Q: The target is a leucine-rich repeat domain-containing protein.

Target sequence: MKNLLVLIVGCLMVNQTYAQWTAVTDPNFEAFLEANGMGDGIPNNGQVLTANIENVTVLDLPSSAEVSDLTGIEDFSALEFLDFSANNVASVDLSQNTALHFTS

Starting binder sequence: QPKTRTLNSLEEFEDYVNNMKEISPSSRRRKVMGPDYIEAIKKEEKENPEAKEKRKPRKYIVTEDDDD

Predicted starting complex, target first:
């Protein structure tokens, strides 16, 4: 942690030694995440930074997101409230989302 | 395309839930479930203040308007 302060200023461009990536296979889900500050700042690359999603506690997916595949949701480790009812998701694995209180 | 907001505290989320409109079936479900979720979190934080400390850097991604 002592070197982390120095890296904060310059490290946003150096992700290989610190960054964990979460694969997001639905380009609509990735686009939603990128548009709302949860992505890696590189649109349409099939992934987001895990650090930008791990603190998300409530995720409310509007119908306009048009999500069909929630792959990547397993890394939302702080998620307590998830609403994807306005989307067309056939199945989702929430077994890793142990903080969930509500889903719809 | 509906807009979303990032909120950073339970107080902001509670205000959002109290003021959100029931435009669609999904927003109606959120309006019903939101208060129950908030009450559950407040109870947990009252019974375990350490849980409140753990939630400091939190994000609430909410929808302000939803399509019909």
């Amino acid at each position: 942690m002592k070197n982390l302060l120095v890296l904060i200023v310059g490290c946003l461009m150096v992700n290989q030694t610190y960054a964990q990536w979460t694969a997001v296979t639905d380009p609509n889900f990735e686009a939603f995440l990128e548009a709302n500050g949860m992505g890696d700042g590189i649109p349409n690359n099939g992934q987001v930074l895990t650090a930008n999603i791990e603190n998300v506690t409530v995720l409310d997916l509007p119908s306009s997101a048009e999500v069909s595949d929630l792959t990547g949701i397993e890394d939302f480790s702080a998620l307590e409230f998830l609403d994807f009812s306005a989307n067309n998701v056939a199945s989702v694995d929430l077994s890793q989302n142990t903080a969930l209180h509500f889903t719809s | 395309q509906p807009k979303t907001r990032t909120l950073n505290s339970l107080e902001e989320f509670e205000d959002y839930v109290n003021n959100m409109k029931e435009i669609s079936p999904s927003s109606r479900r959120r309006k019903v479930m939101g208060p129950d979720y908030i009450e559950a979190i407040k109870k947990e934080e009252k019974e375990n203040p350490e849980a409140k400390e753990k939630r400091k850097p939190r994000k609430y991604i909410v929808t302000e308007d939803d399509d019909d």

A: Every structure and binding effect described here is a computational prediction, not a measurement.

Q: Is the E39K/P57K mutant predicted to bind more strongly or more weakly than the starting design?

A: More strongly, and it becomes the baseline. Binder position 39, in helix 2, has no steady target contact before or after. In the loop before strand 2, Pro57 makes a backbone hydrogen bond to target Asn55, which Lys57 only grazes. Binder Arg58 gains contact with target Asn55 and Ala78, perhaps because the loop is freer without proline, but neither replacement is tested alone.

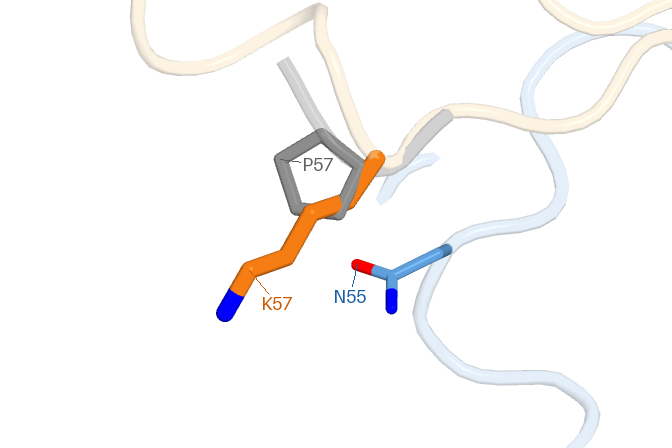
P57K beside target Asn55, with the old side chain gray, the new one orange and target residues blue. In every panel, a dashed line is a polar contact in that particular model; the text counts only contacts that most of the models share.

Q: Could P2L/R58Q weaken the interaction with the target?

A: Yes, it is predicted to, so the baseline stays. Near the binder's N-terminus, Leu2 keeps proline's contact with target Pro62 and adds Ser64. In the loop, Gln58 still hydrogen-bonds to target Thr57 but loses arginine's contact with Ala78 and its salt bridge to Glu80. The missing positive charge is a plausible cause.

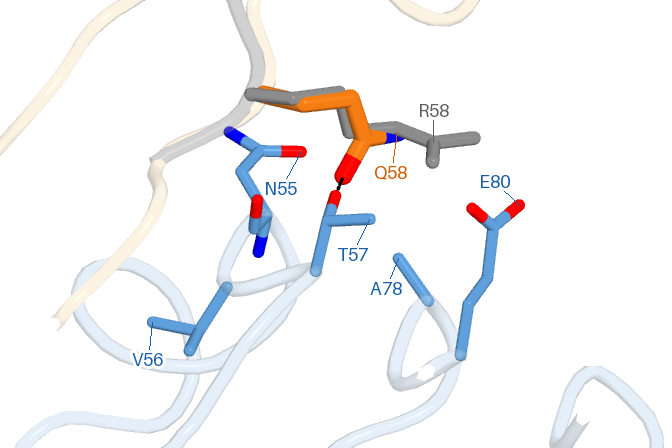
R58Q with target Asn55, Thr57, Ala78 and Glu80.

Q: True or false: T4L/V62E makes the design a weaker binder.

A: True, far weaker by prediction, with no reliable bound arrangement to inspect. In the baseline, Thr4 on binder strand 1 rests against target Phe32 and Asn36, while Val62 on strand 2 brushes target Val58 and Asp60. Leucine may crowd the first spot, or glutamate may be repelled by target Asp60.

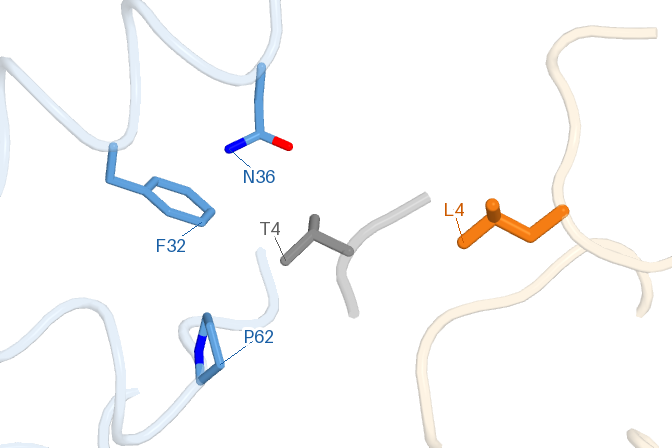
T4L overlaid on the baseline's pose, near target Phe32, Asn36 and Pro62.

Q: Should F13V/Y60V bind more strongly or more weakly than the baseline?

A: Much more weakly, and the prediction settles on no clear placement. Binder Phe13, in helix 1, and Tyr60, in strand 2, both cover target Val58, with Tyr60 also meeting Thr57. Shrinking both rings at once probably leaves this hydrophobic spot poorly buried.

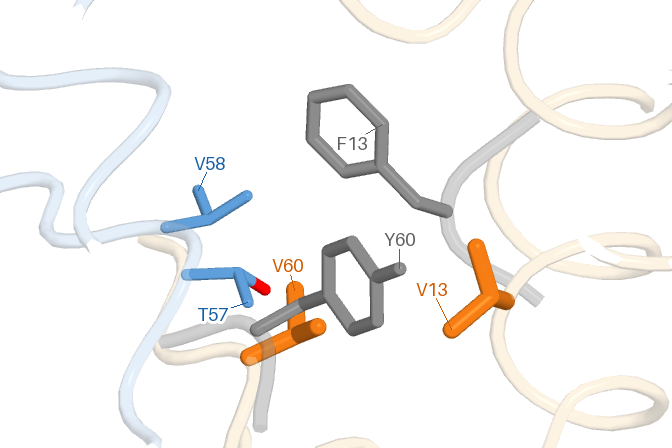
Y60V and F13V near target Thr57 and Val58.

Q: Could Y37D/I61Y loosen the binder's hold?

A: Yes, a large loss is predicted, and the complex becomes uncertain. Binder Tyr37, in helix 2, lies against target Val58, Glu80, Phe81, His101 and Phe102, and hydrogen-bonds to Glu80. Aspartate would remove the ring and put like charges together. Binder Ile61, in strand 2, nestles among target Phe32, Met38 and Leu59, where tyrosine may be too bulky.

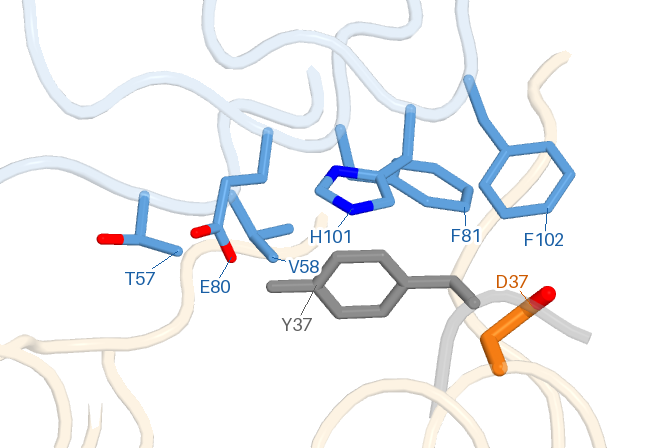
Y37D overlaid on the baseline's pose, among target Val58, Glu80, Phe81, His101 and Phe102.

Q: True or false: M33I/I61T weakens binding.

A: True, the predicted drop is large, and no dependable docking emerges. Binder Met33, in helix 2, lies against target Phe81 and Phe102, and branched isoleucine may follow those rings less well than flexible methionine. Thr61 would bring a hydroxyl into the greasy pocket that binder Ile61 fills. Either could be responsible.

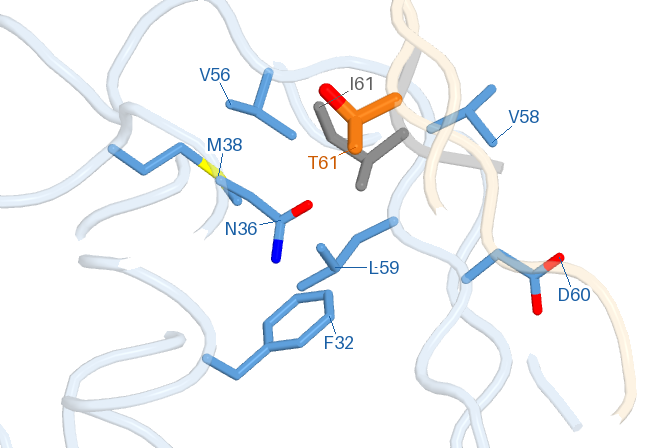
I61T overlaid on the baseline's pose, near target Phe32, Met38 and Leu59.

Q: Is R30V/R55L expected to be stronger or weaker than the baseline?

A: Far weaker. Binder Arg30, in helix 2, forms salt bridges with target Asp60 and Asp83, and Arg55, in helix 3, pairs with target Glu80. Val30 still touches target Asp60 and Phe81 but cannot pair with a charge, and Leu55 makes no lasting contact. Binder Arg58 also loses its hydrogen bond to target Thr57. This acidic surface appears to need positive partners.

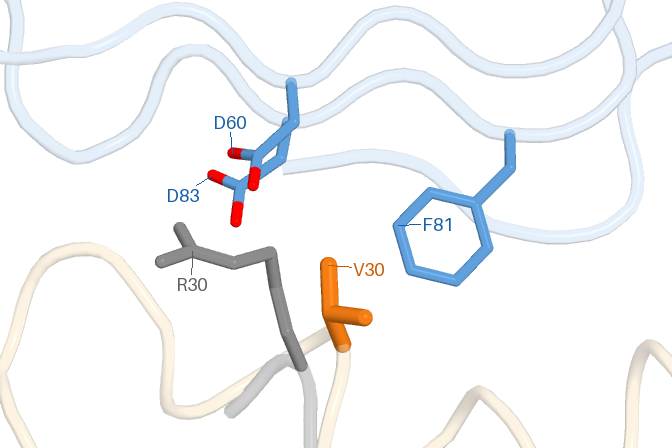
R30V with target Asp60, Phe81 and Asp83.

Q: Might Y37H/I61F weaken the interaction?

A: Yes, severely, according to a prediction that cannot place the binder with confidence. Histidine is smaller and more polar than binder Tyr37, so it may cover the patch around target Phe81 and Phe102 poorly. Phe61 keeps the binder's strand position hydrophobic, but its ring may not fit between target Phe32, Met38 and Leu59.

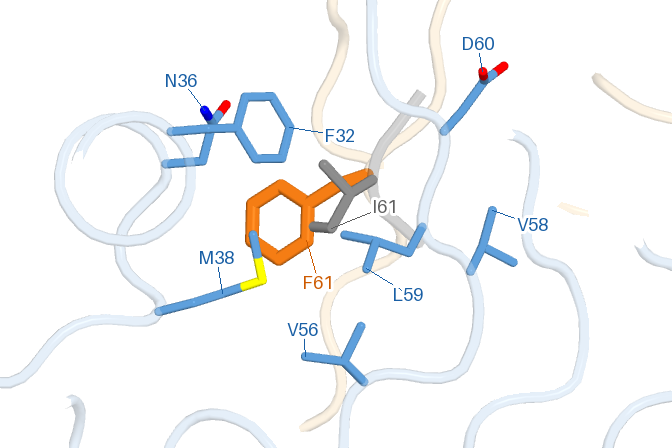
I61F near target Phe32, Met38 and Leu59.

Q: True or false: E44R/Y60G is a weaker binder than the baseline.

A: True, it is computed to be much weaker, with its position on the target unresolved. Binder Glu44, in helix 2, sits near the like charge of target Glu80, so arginine looks chemically reasonable. Gly60, however, removes the binder side chain lying over target Thr57 and Val58 and may destabilize strand 2. The two effects cannot be separated here.

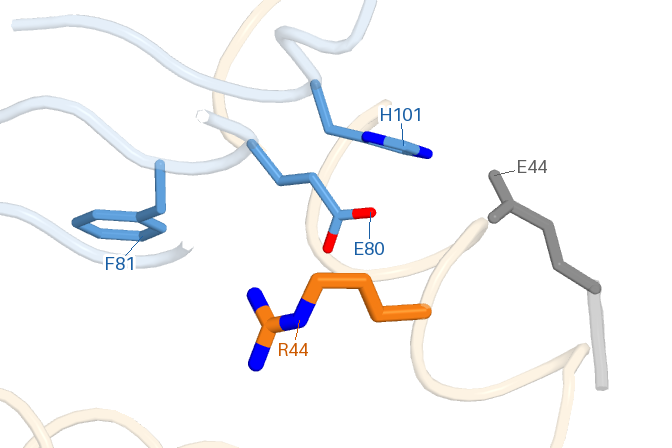
E44R overlaid on the baseline's pose, near target Glu80, Phe81 and His101.

Q: Is K57G/I61V a stronger or weaker binder in the predictions?

A: Stronger, and both replacements join the baseline. Binder Gly57, like lysine, only skims target Asn55. Binder Val61 gives up contact with target Phe32 but keeps Met38 and Leu59, along with backbone hydrogen bonds to Val58 and Asp60. Binder Arg30 also settles against target Asp83. The pocket seems to accept a compact, nonpolar side chain, though the gain could come from a more flexible loop.

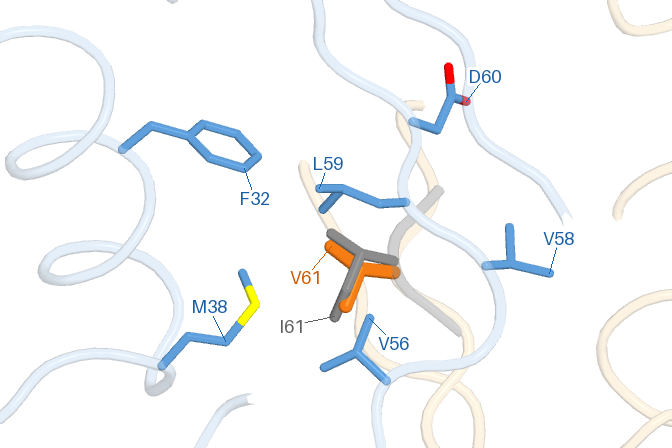
I61V with target Phe32, Met38, Val58, Leu59 and Asp60.

Q: Could R58M/Y60V weaken binding?

A: Yes, the prediction is weaker. Binder Met58 retains only a contact with target Thr57, losing the hydrogen bond there, the Glu80 salt bridge, and contact with Asn55 and Ala78. Binder Val60 reaches target Val58 but no longer Thr57, and neighboring Lys59 loses its backbone pairing with target Val58. This mutant still docks, so the earlier F13V/Y60V collapse probably owes something to losing binder Phe13.

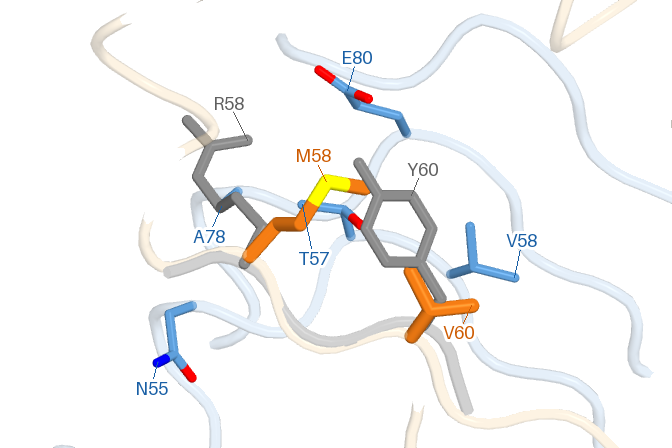
R58M and Y60V with target Asn55, Thr57, Val58, Ala78 and Glu80.

Q: True or false: F13Y/Y60R binds less well than the baseline.

A: True, far less well in the prediction, which yields no trustworthy complex. Both binder positions normally lay aromatic rings against target Val58. Tyr13 adds a hydroxyl and Arg60 a charge, and either may be costly to bury beside a nonpolar side chain.

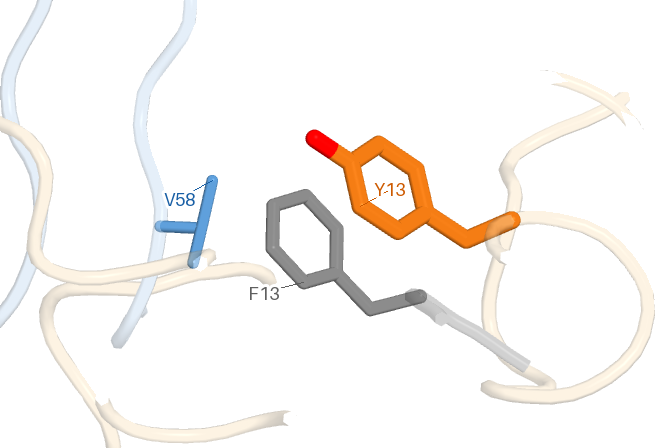
F13Y overlaid on the baseline's pose, beside target Val58.

Q: Does P2L/Y60F come out stronger or weaker than the baseline?

A: Weaker, as modelled. Binder Leu2 trades target Pro62 for Ser64, while Phe60 keeps tyrosine's contacts with target Thr57 and Val58. Binder Thr4 gains a hydrogen bond to target Asn36, but Arg58 loses its salt bridge to target Glu80. That loss may matter, although the contacts do not show which replacement causes it.

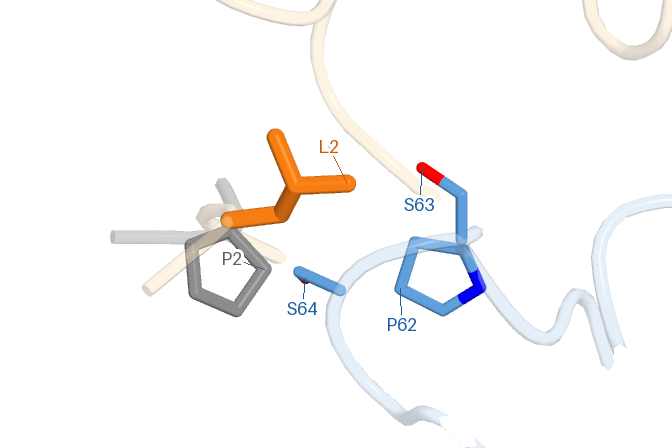
P2L near target Pro62, Ser63 and Ser64.

Q: Could F13L/E44R weaken the interaction?

A: Yes, a large weakening is predicted. Binder Arg44 gains a salt bridge to target Glu80 and a hydrogen bond to His101, which glutamate only brushes. But binder Leu13 scarcely reaches target Val58, and Arg30 loses its salt bridge to target Asp60, which Arg29 picks up. An attractive new charge pair apparently cannot offset the disturbance elsewhere.

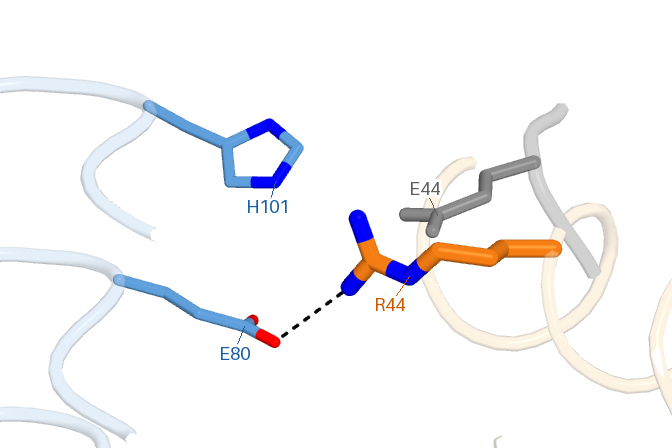
E44R with target Glu80 and His101.

Q: True or false: D36L/V62I makes the design a weaker binder.

A: False, it is predicted to be stronger and becomes the baseline. Binder position 36, in helix 2, touches target Phe102 before and after, but leucine should suit that ring better than charged aspartate does. Binder Ile62, like valine, only grazes target Val58 and Asp60, and Lys59 regains a hydrogen bond to the backbone of target Asn52. Leu36 offers the simpler explanation, though it is not tested alone.

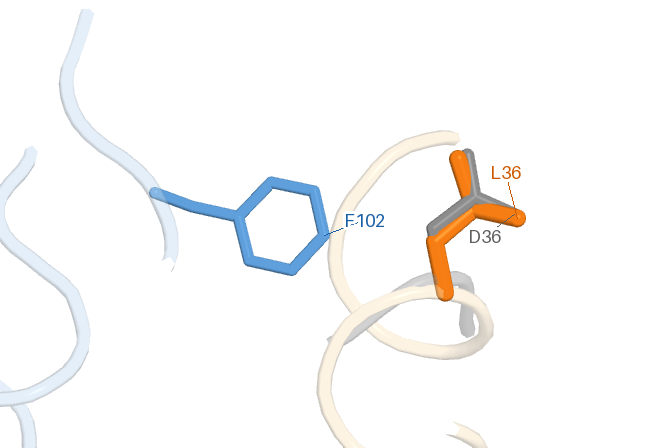
D36L beside target Phe102.

Q: Is R30K/K59R predicted to be stronger or weaker than the baseline?

A: Weaker, so it is not kept. Binder Lys30 holds the salt bridge to target Asp60 but loses Asp83, suggesting that arginine's broader charged group spans them better. In strand 2, Arg59 keeps lysine's backbone pairing and adds hydrogen bonds to target Asn55 and the backbone of Gly37. Meanwhile, Asp66 in the binder's tail lets go of target Pro62 and Ser63.

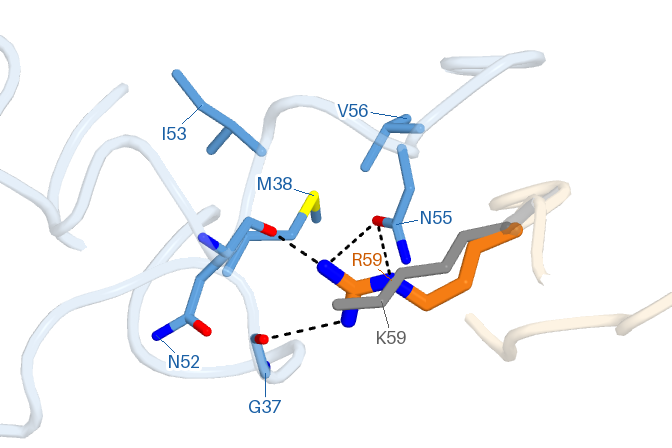
K59R with target Gly37, Asn52, Asn55 and Val56.

Q: Which design is best overall?

A: The one carrying D36L/E39K/P57G/I61V/V62I relative to the start. It is predicted to bind far more strongly than the starting design, with a confidently modelled interface.

Final sequence: QPKTRTLNSLEEFEDYVNNMKEISPSSRRRKVMGPLYIKAIKKEEKENPEAKEKRKGRKYVITEDDDD

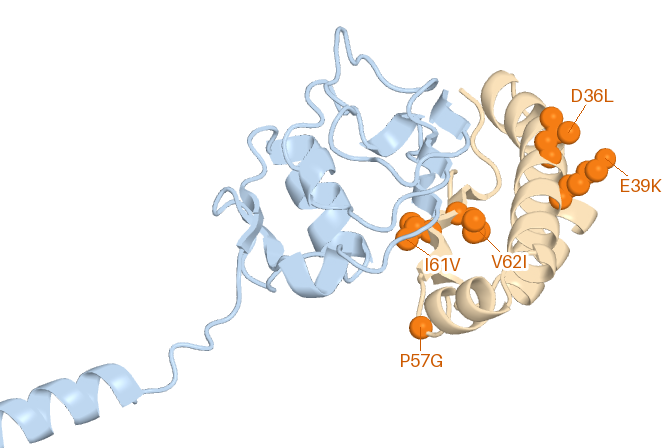
The final complex, with the target pale blue, the binder pale orange and side chains that differ from the start as orange spheres.

Q: What does this target want from a binder?

A: The predictions favor a strand, through binder Lys59, Val61 and Thr63, that pairs with the target backbone between Asn55 and Asp60. Position 61 suits a compact hydrophobic side chain against target Met38 and Leu59. Binder Phe13 and Tyr60 cover target Val58, while Met33, Leu36 and Tyr37 supply nonpolar surface for the patch around target Phe81 and Phe102.

Around these, the predictions favor arginines: binder Arg30 for target Asp60 and Asp83, and Arg55 and Arg58 for target Glu80. They disfavor removing those charges, altering the rings at binder positions 13, 37 and 60, or putting an aromatic or polar residue at 61. Since every mutant carries two replacements, each single-position preference remains an inference.